The target is a xylose isomerase-like TIM barrel domain-containing protein from Eubacteriales.

Target sequence: MKVTEVEYIVQWAGEHRSYEQKYKEQICFHMCGLFGMDSINCGLMENYSVEHTAQRLRELCYRAGKYTIGVEPMPYSGLPDVKKAWAVVQAAGCDNAKLLLDSWHCVRADQPLDLSVLEGLPAEKIVST

Starting minibinder: SKRALRRESRSVVERMRAYVTDEQGRGAIRELEDIEANIEDERLLGWFLEVLMQAGRAIRRAYLRAHHQ

The predicted pose of the binder on its target:
Amino acid sequence: MKVTEVEYIVQWAGEHRSYEQKYKEQICFHMCGLFGMDSINCGLMENYSVEHTAQRLRELCYRAGKYTIGVEPMPYSGLPDVKKAWAVVQAAGCDNAKLLLDSWHCVRADQPLDLSVLEGLPAEKIVST
Amino acid sequence: SKRALRRESRSVVERMRAYVTDEQGRGAIRELEDIEANIEDERLLGWFLEVLMQAGRAIRRAYLRAHHQ
Repeated sequence: MKVTEVEYIVQWAGEHRSYEQKYKEQICFHMCGLFGMDSINCGLMENYSVEHTAQRLRELCYRAGKYTIGVEPMPYSGLPDVKKAWAVVQAAGCDNAKLLLDSWHCVRADQPLDLSVLEGLPAEKIVST
Repeated sequence: SKRALRRESRSVVERMRAYVTDEQGRGAIRELEDIEANIEDERLLGWFLEVLMQAGRAIRRAYLRAHHQ
């Protein structure tokens, strides 16, 4: 049985992570160990600069250890599009951080999604669902 | 409520059991039951349930794919 990813880490970029957020991260990491999953997806409703978000992503990736963090852009969030999410992943520079794309979102509902920012990206830094 | 969250968590774990096919997976189910039983904080239980529901869907999808369904 092949199960690949755990969802979903949130509220990871604030200056102080709450007790509840820390617990949710631990649940996600533990689930990976229990079921042999190797990646965890994350999102962020709060809006921060690329530089601030990248620093927090580096810290999250360090906590994740061997697990891969998939960063998901979502409209109306602090990572509202592929451009900002990729800028954050690139600035973080972590081997275990990747950009997560929802393939349904990319092609759904006759909405043009600007994927030009993906030109030249190494395929190993992009995770599609 | 905490009682509703606990009931739903147990229901999800029981459904996950149907899709787990090896001893390591069965051991994981028993550990999830222990985790659920020991969470006293309602907000933590809610987030545990959220992670659990996603994992249950992922496990079911993997099972169905392996059986071409």

Every structure and verdict here comes from computed predictions of the interface, not from measurement.

Is binding lost with I59L, in the binder's third helix? No, it is predicted to be preserved. I59 rests against target M1, V3 and F35. Leucine keeps only F35, and binder A62 also parts from target M1, which suggests that these contacts with the start of the target chain are dispensable here. The starting design remains the baseline, the best design so far, on which each step is made.

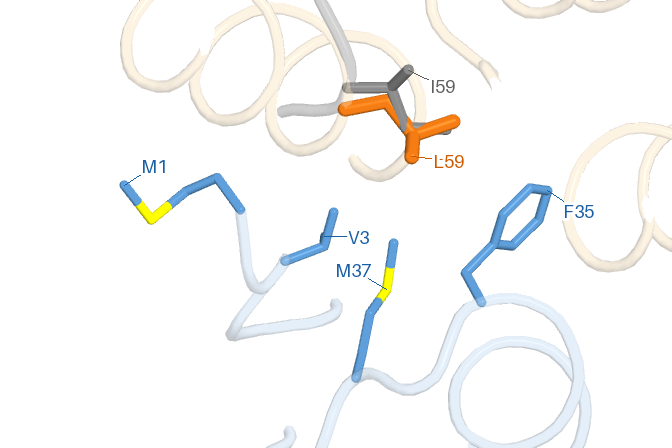
I59L beside target M1, V3, F35 and M37, with the old side chain in gray, the new one in orange and target residues in blue. Here and below, any dashes link polar atoms that lie close in one sampled model; a bond that most other predictions lack is treated as absent in the text.

How would binding shift if the binder took on L32K, in its second helix? It is predicted to weaken sharply. L32 sits on a hydrophobic patch formed by target M31, L34 and F35, and with lysine there the binder can no longer be placed reliably. The likely cause is the cost of burying a charge among nonpolar side chains. The baseline keeps L32.

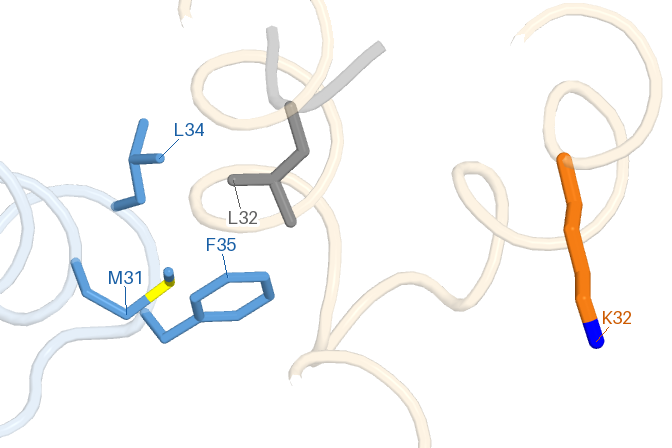
L32K, laid onto the baseline's pose, with target M31, L34 and F35.

Is Y19R, in the binder's first helix, affinity-enhancing, affinity-reducing or neutral? Strongly affinity-reducing, by prediction. Binder Y19 only grazes target M1, yet the arginine variant has no dependable bound arrangement. So faint a contact does not explain the loss, though the tyrosine may help hold the binder's own fold together. The swap is dropped.

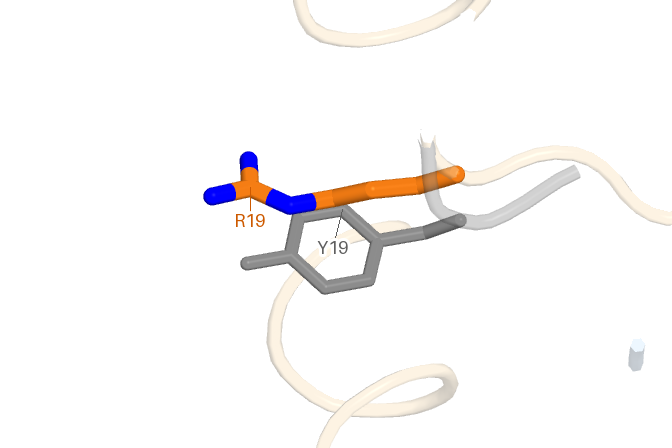
Y19R on the binder, with no target residue near enough to be drawn.

Does binding survive Q54Y, in the third helix, intact? Yes, predicted binding is about the same. Q54 lies against target E7 and hydrogen-bonds to its backbone, while tyrosine keeps the contact without the bond. Elsewhere, binder Q24 gains a hydrogen bond to the backbone of target L34, and binder V51 loses touch with target C28. These changes may offset one another, and the baseline stands.

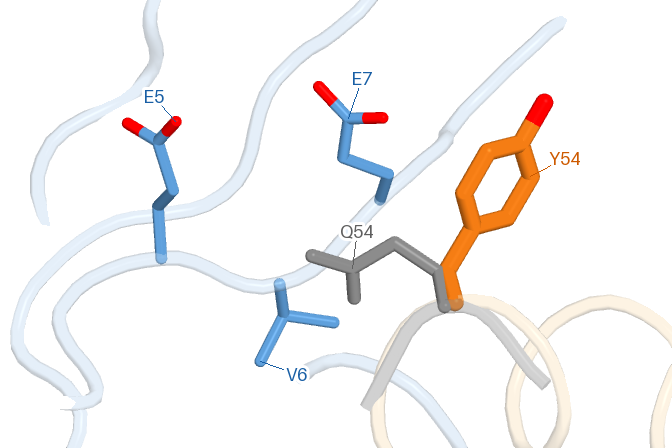
Q54Y with target E5, V6 and E7.

How is the thermodynamic favourability of binding affected by V51N, in the third helix? It is computed to fall steeply. V51 nestles against K24, I27 and C28 on a target helix, whereas the asparagine variant finds no convincing way to dock. Asparagine is similar in size, but its amide needs hydrogen-bond partners that this largely nonpolar site probably cannot supply. V51 stays.

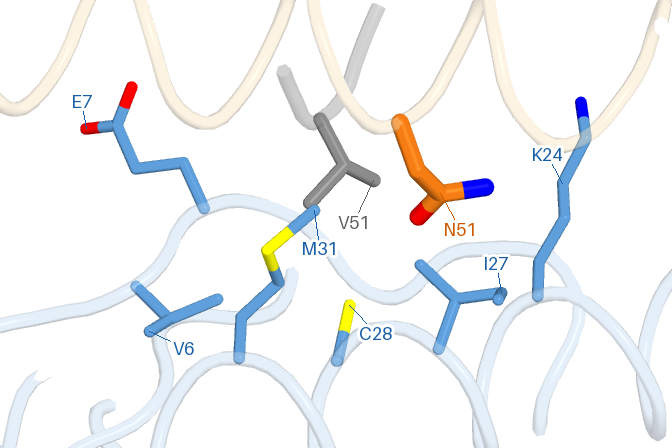
V51N with target V6, E7, K24, I27, C28 and M31.

Is binding lost with V20E, in a binder loop, together with A28W, in the second helix? Yes, predicted binding declines greatly. V20 just brushes target M1, and glutamate makes no lasting contact. Tryptophan meets target L34 and F35 as alanine does, but the binder shifts. Binder R43 and L44 leave target E20, L44 gains a backbone hydrogen bond to target Y23, and binder W47 trades target V10 for Y19 and Y23. A bulky ring in a close-fitting spot could force such a move, but this step cannot separate the swaps. Neither is kept.

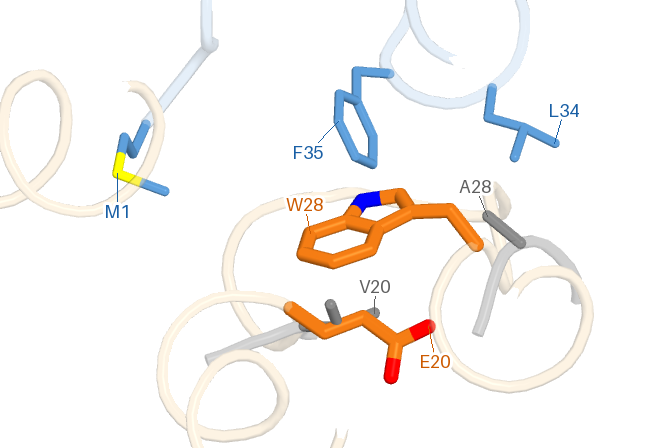
V20E and A28W with target M1, L34 and F35.

How would binding shift with L32F in the second helix and Q54E in the third? It is expected to weaken greatly. In the baseline, L32 touches target M31, L34 and F35, and Q54 bonds to the backbone of target E7. The variant has no trustworthy placement to compare. Phenylalanine may crowd the patch, or glutamate may repel target E7, but neither swap can be blamed alone. Both are discarded.

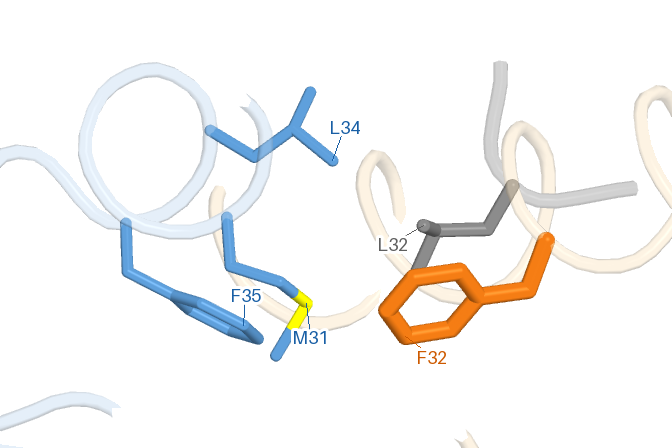
L32F with target M31, L34 and F35.

Is the pairing of G25H, in the second helix, and L44K, in the third, affinity-enhancing, affinity-reducing or neutral? Affinity-enhancing, as modelled. G25 has no consistent contact, while histidine reaches target V3 and F35 and hydrogen-bonds to the F35 backbone. L44 lies against target Y19, E20 and Y23. Lysine keeps the tyrosines and adds a hydrogen bond to Y19, as suits a long hydrocarbon stem with a polar tip.

Binder W47 also exchanges target V10 for Y19 and Y23. Binder E31 loses its hydrogen bond to target H30, binder R43 leaves target E20, and binder E50 comes close to that like-charged E20. Either swap or both could supply the net gain, and both enter the baseline.

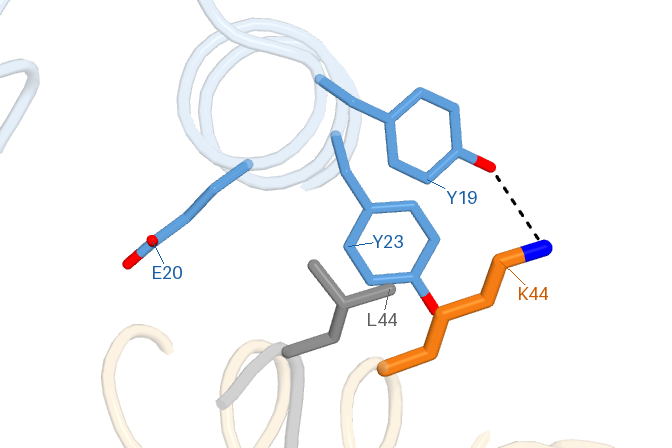
L44K with target Y19, E20 and Y23.

Does binding survive K44W and Q54N, both in the third helix, intact? No, it is predicted to weaken. Tryptophan holds target Y23 but gives up lysine's packing and hydrogen bond with target Y19. In this baseline Q54 touches target E7 and Y8 and bonds to the Y8 backbone, whereas the shorter asparagine reaches only E7. Binder M16 also loses target F35, and binder L32 loses target L34. Both swaps shed contacts, so either may contribute, and neither is carried forward.

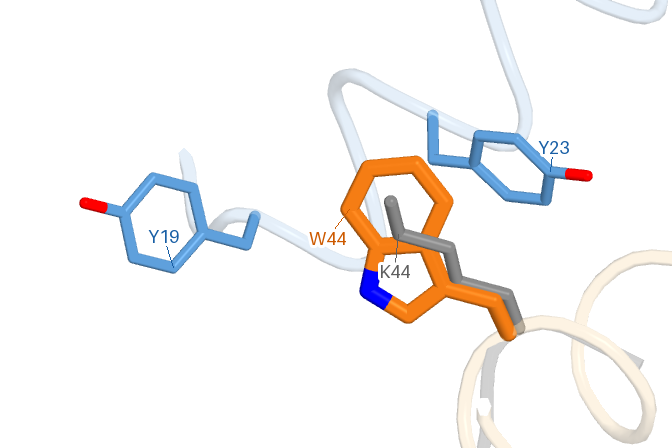
K44W with target Y19 and Y23.

How is the favourability of binding affected by E31D, in the second helix? It is essentially unaffected in the prediction. Glutamate and aspartate both lean on target L34. With the bond to target H30 already absent from the baseline, shortening the side chain while keeping its charge seems to cost little. E31 remains.

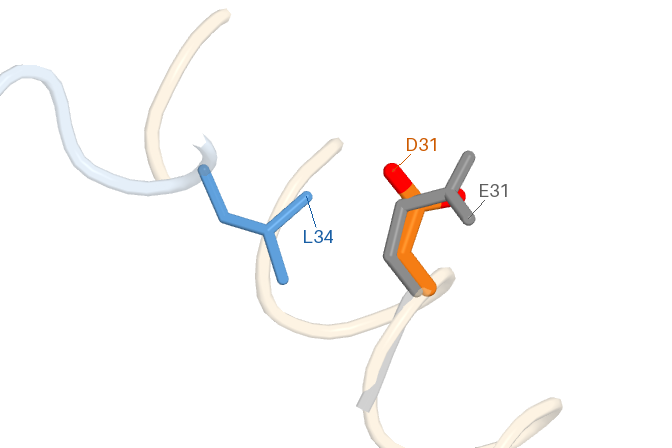
E31D with target L34.

Is binding lost with E50V, in the third helix? Yes, computed binding declines. E50 lies along target K24 and forms a salt bridge with it, despite being near the negative charge of target E20. Valine keeps the packing but cannot pair with a charge. Binder V51 gains target M31, while binder M16 loses target F35. The salt bridge appears to be worth more than relief from the repulsion, and the baseline keeps E50.

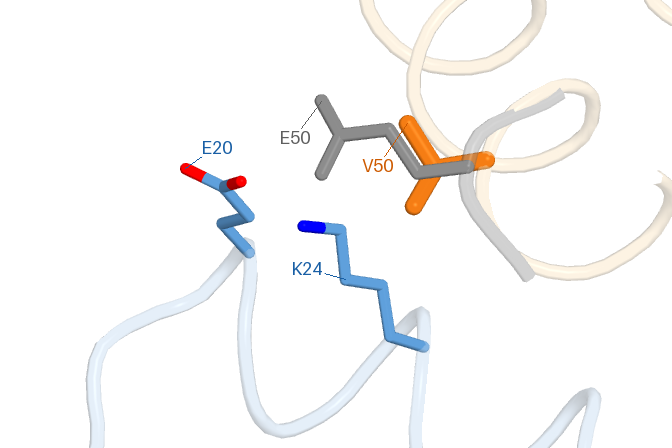
E50V with target E20 and K24.

How would binding shift if the binder took on R61K, late in the third helix? It is predicted to stay about level. R61 forms a salt bridge with target E7, which the shorter lysine hardly reaches. This pairing apparently adds little, as is common for charges exposed to water. The baseline is unchanged.

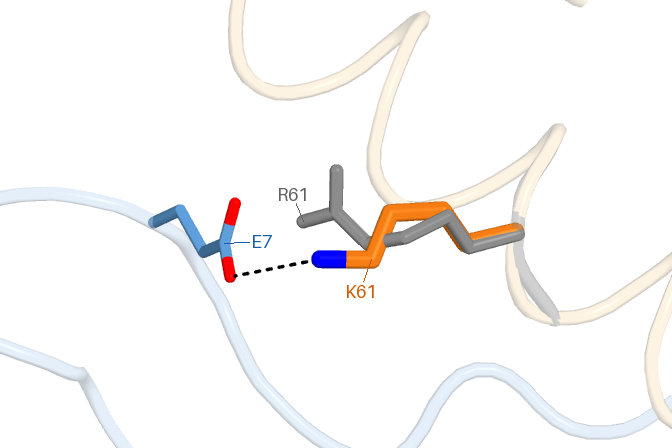
R61K with target E7.

Is E50I, in the third helix, affinity-enhancing, affinity-reducing or neutral? Affinity-reducing, according to the prediction. Isoleucine forfeits the salt bridge and only skims target K24. As with valine, binder V51 gains target M31 and binder M16 loses target F35. The agreement between these nonpolar swaps strengthens the inference that the charge at position 50 matters, and E50 stays.

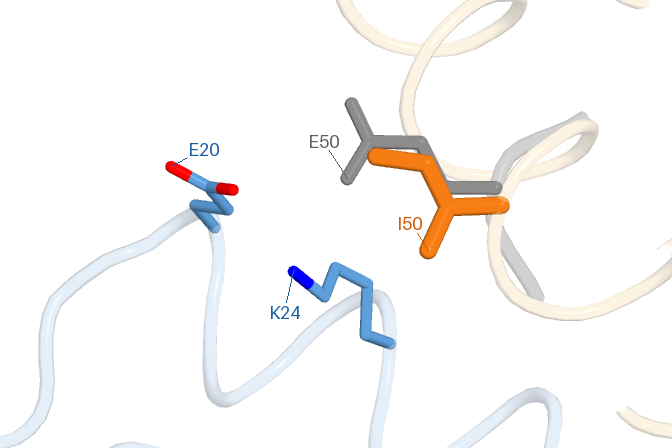
E50I with target E20 and K24.

Does binding survive H25L, in the second helix, intact? Yes, and it is predicted to improve. Leucine keeps histidine's contacts with target V3 and F35 but loses the hydrogen bond to the F35 backbone. Binder V51 gains target C28 and M31, and binder L52 also meets M31, although binder A55 draws away from it. Nonpolar fit at position 25 seems to count for more than the hydrogen bond. L25 joins the baseline.

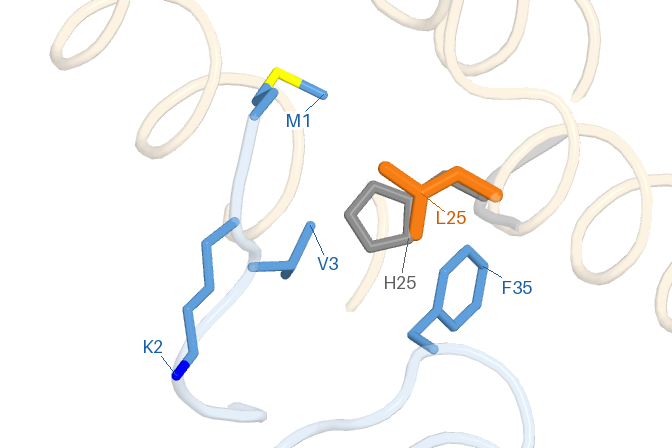
H25L with target M1, K2, V3 and F35.

How is the favourability of binding affected by A55V, in the third helix? It is computed to go up. A55 scarcely reaches target M31, whereas valine settles against target M31, F35 and M37. Its extra methyl groups plausibly fill spare room in the hydrophobic patch. Binder R61 also gains a hydrogen bond to the backbone of target E5, while binder Q54 stops packing against target Y8. V55 is carried forward.

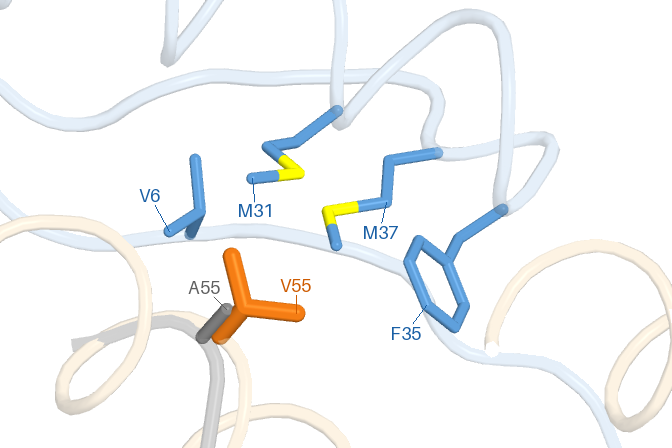
A55V with target V6, M31, F35 and M37.

Is binding lost with W47A, in the third helix? Yes, modelled binding declines. The broad tryptophan ring spans target Y19, E20, Y23 and K24, and alanine retains only Y23 and K24. Binder E50 is no longer close to the like charge of target E20, but that apparently does not make up for the lost packing. W47 stays.

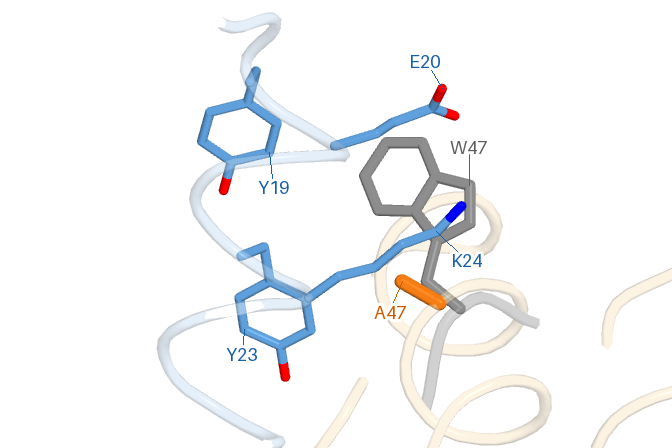
W47A with target Y19, E20, Y23 and K24.

The best design overall carries G25L, reached by way of histidine, along with L44K and A55V. Its interface is modelled with confidence, and it is predicted to bind far better than the starting design.

Final sequence: SKRALRRESRSVVERMRAYVTDEQLRGAIRELEDIEANIEDERKLGWFLEVLMQVGRAIRRAYLRAHHQ

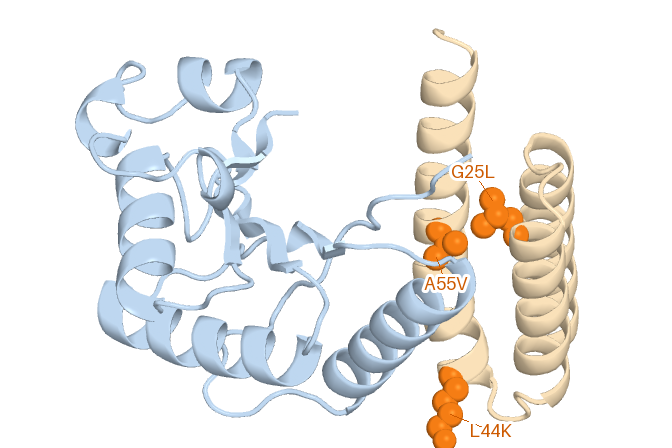
The final complex, with the target in pale blue, the binder in pale orange and the side chains from G25L, L44K and A55V as orange spheres.

The predictions favor a binder that covers the target's hydrophobic surface, from I27 and C28 through M31, L34, F35 and M37, with well-fitted aliphatic side chains. Binder L25, A28 and L32 do this from the second helix, and V51 and V55 from the third. Further along the target helix, they favor a large aromatic at binder position 47 and an acid at 50 to pair with target K24. Lysine at 44 fits beside target Y19 and Y23, though its benefit is never isolated. Binder positions 31, 54, 59 and 61 each tolerate the single swap tried there.

The predictions argue against a charge at binder position 32, a polar amide at 51, a small residue at 47 and a branched nonpolar one at 50. Aromatic bulk at 28, 32 or 44 is suspect, though seen only in paired swaps. They also disfavor arginine in place of the binder's own Y19, a reminder that a residue with little target contact is not necessarily free to change.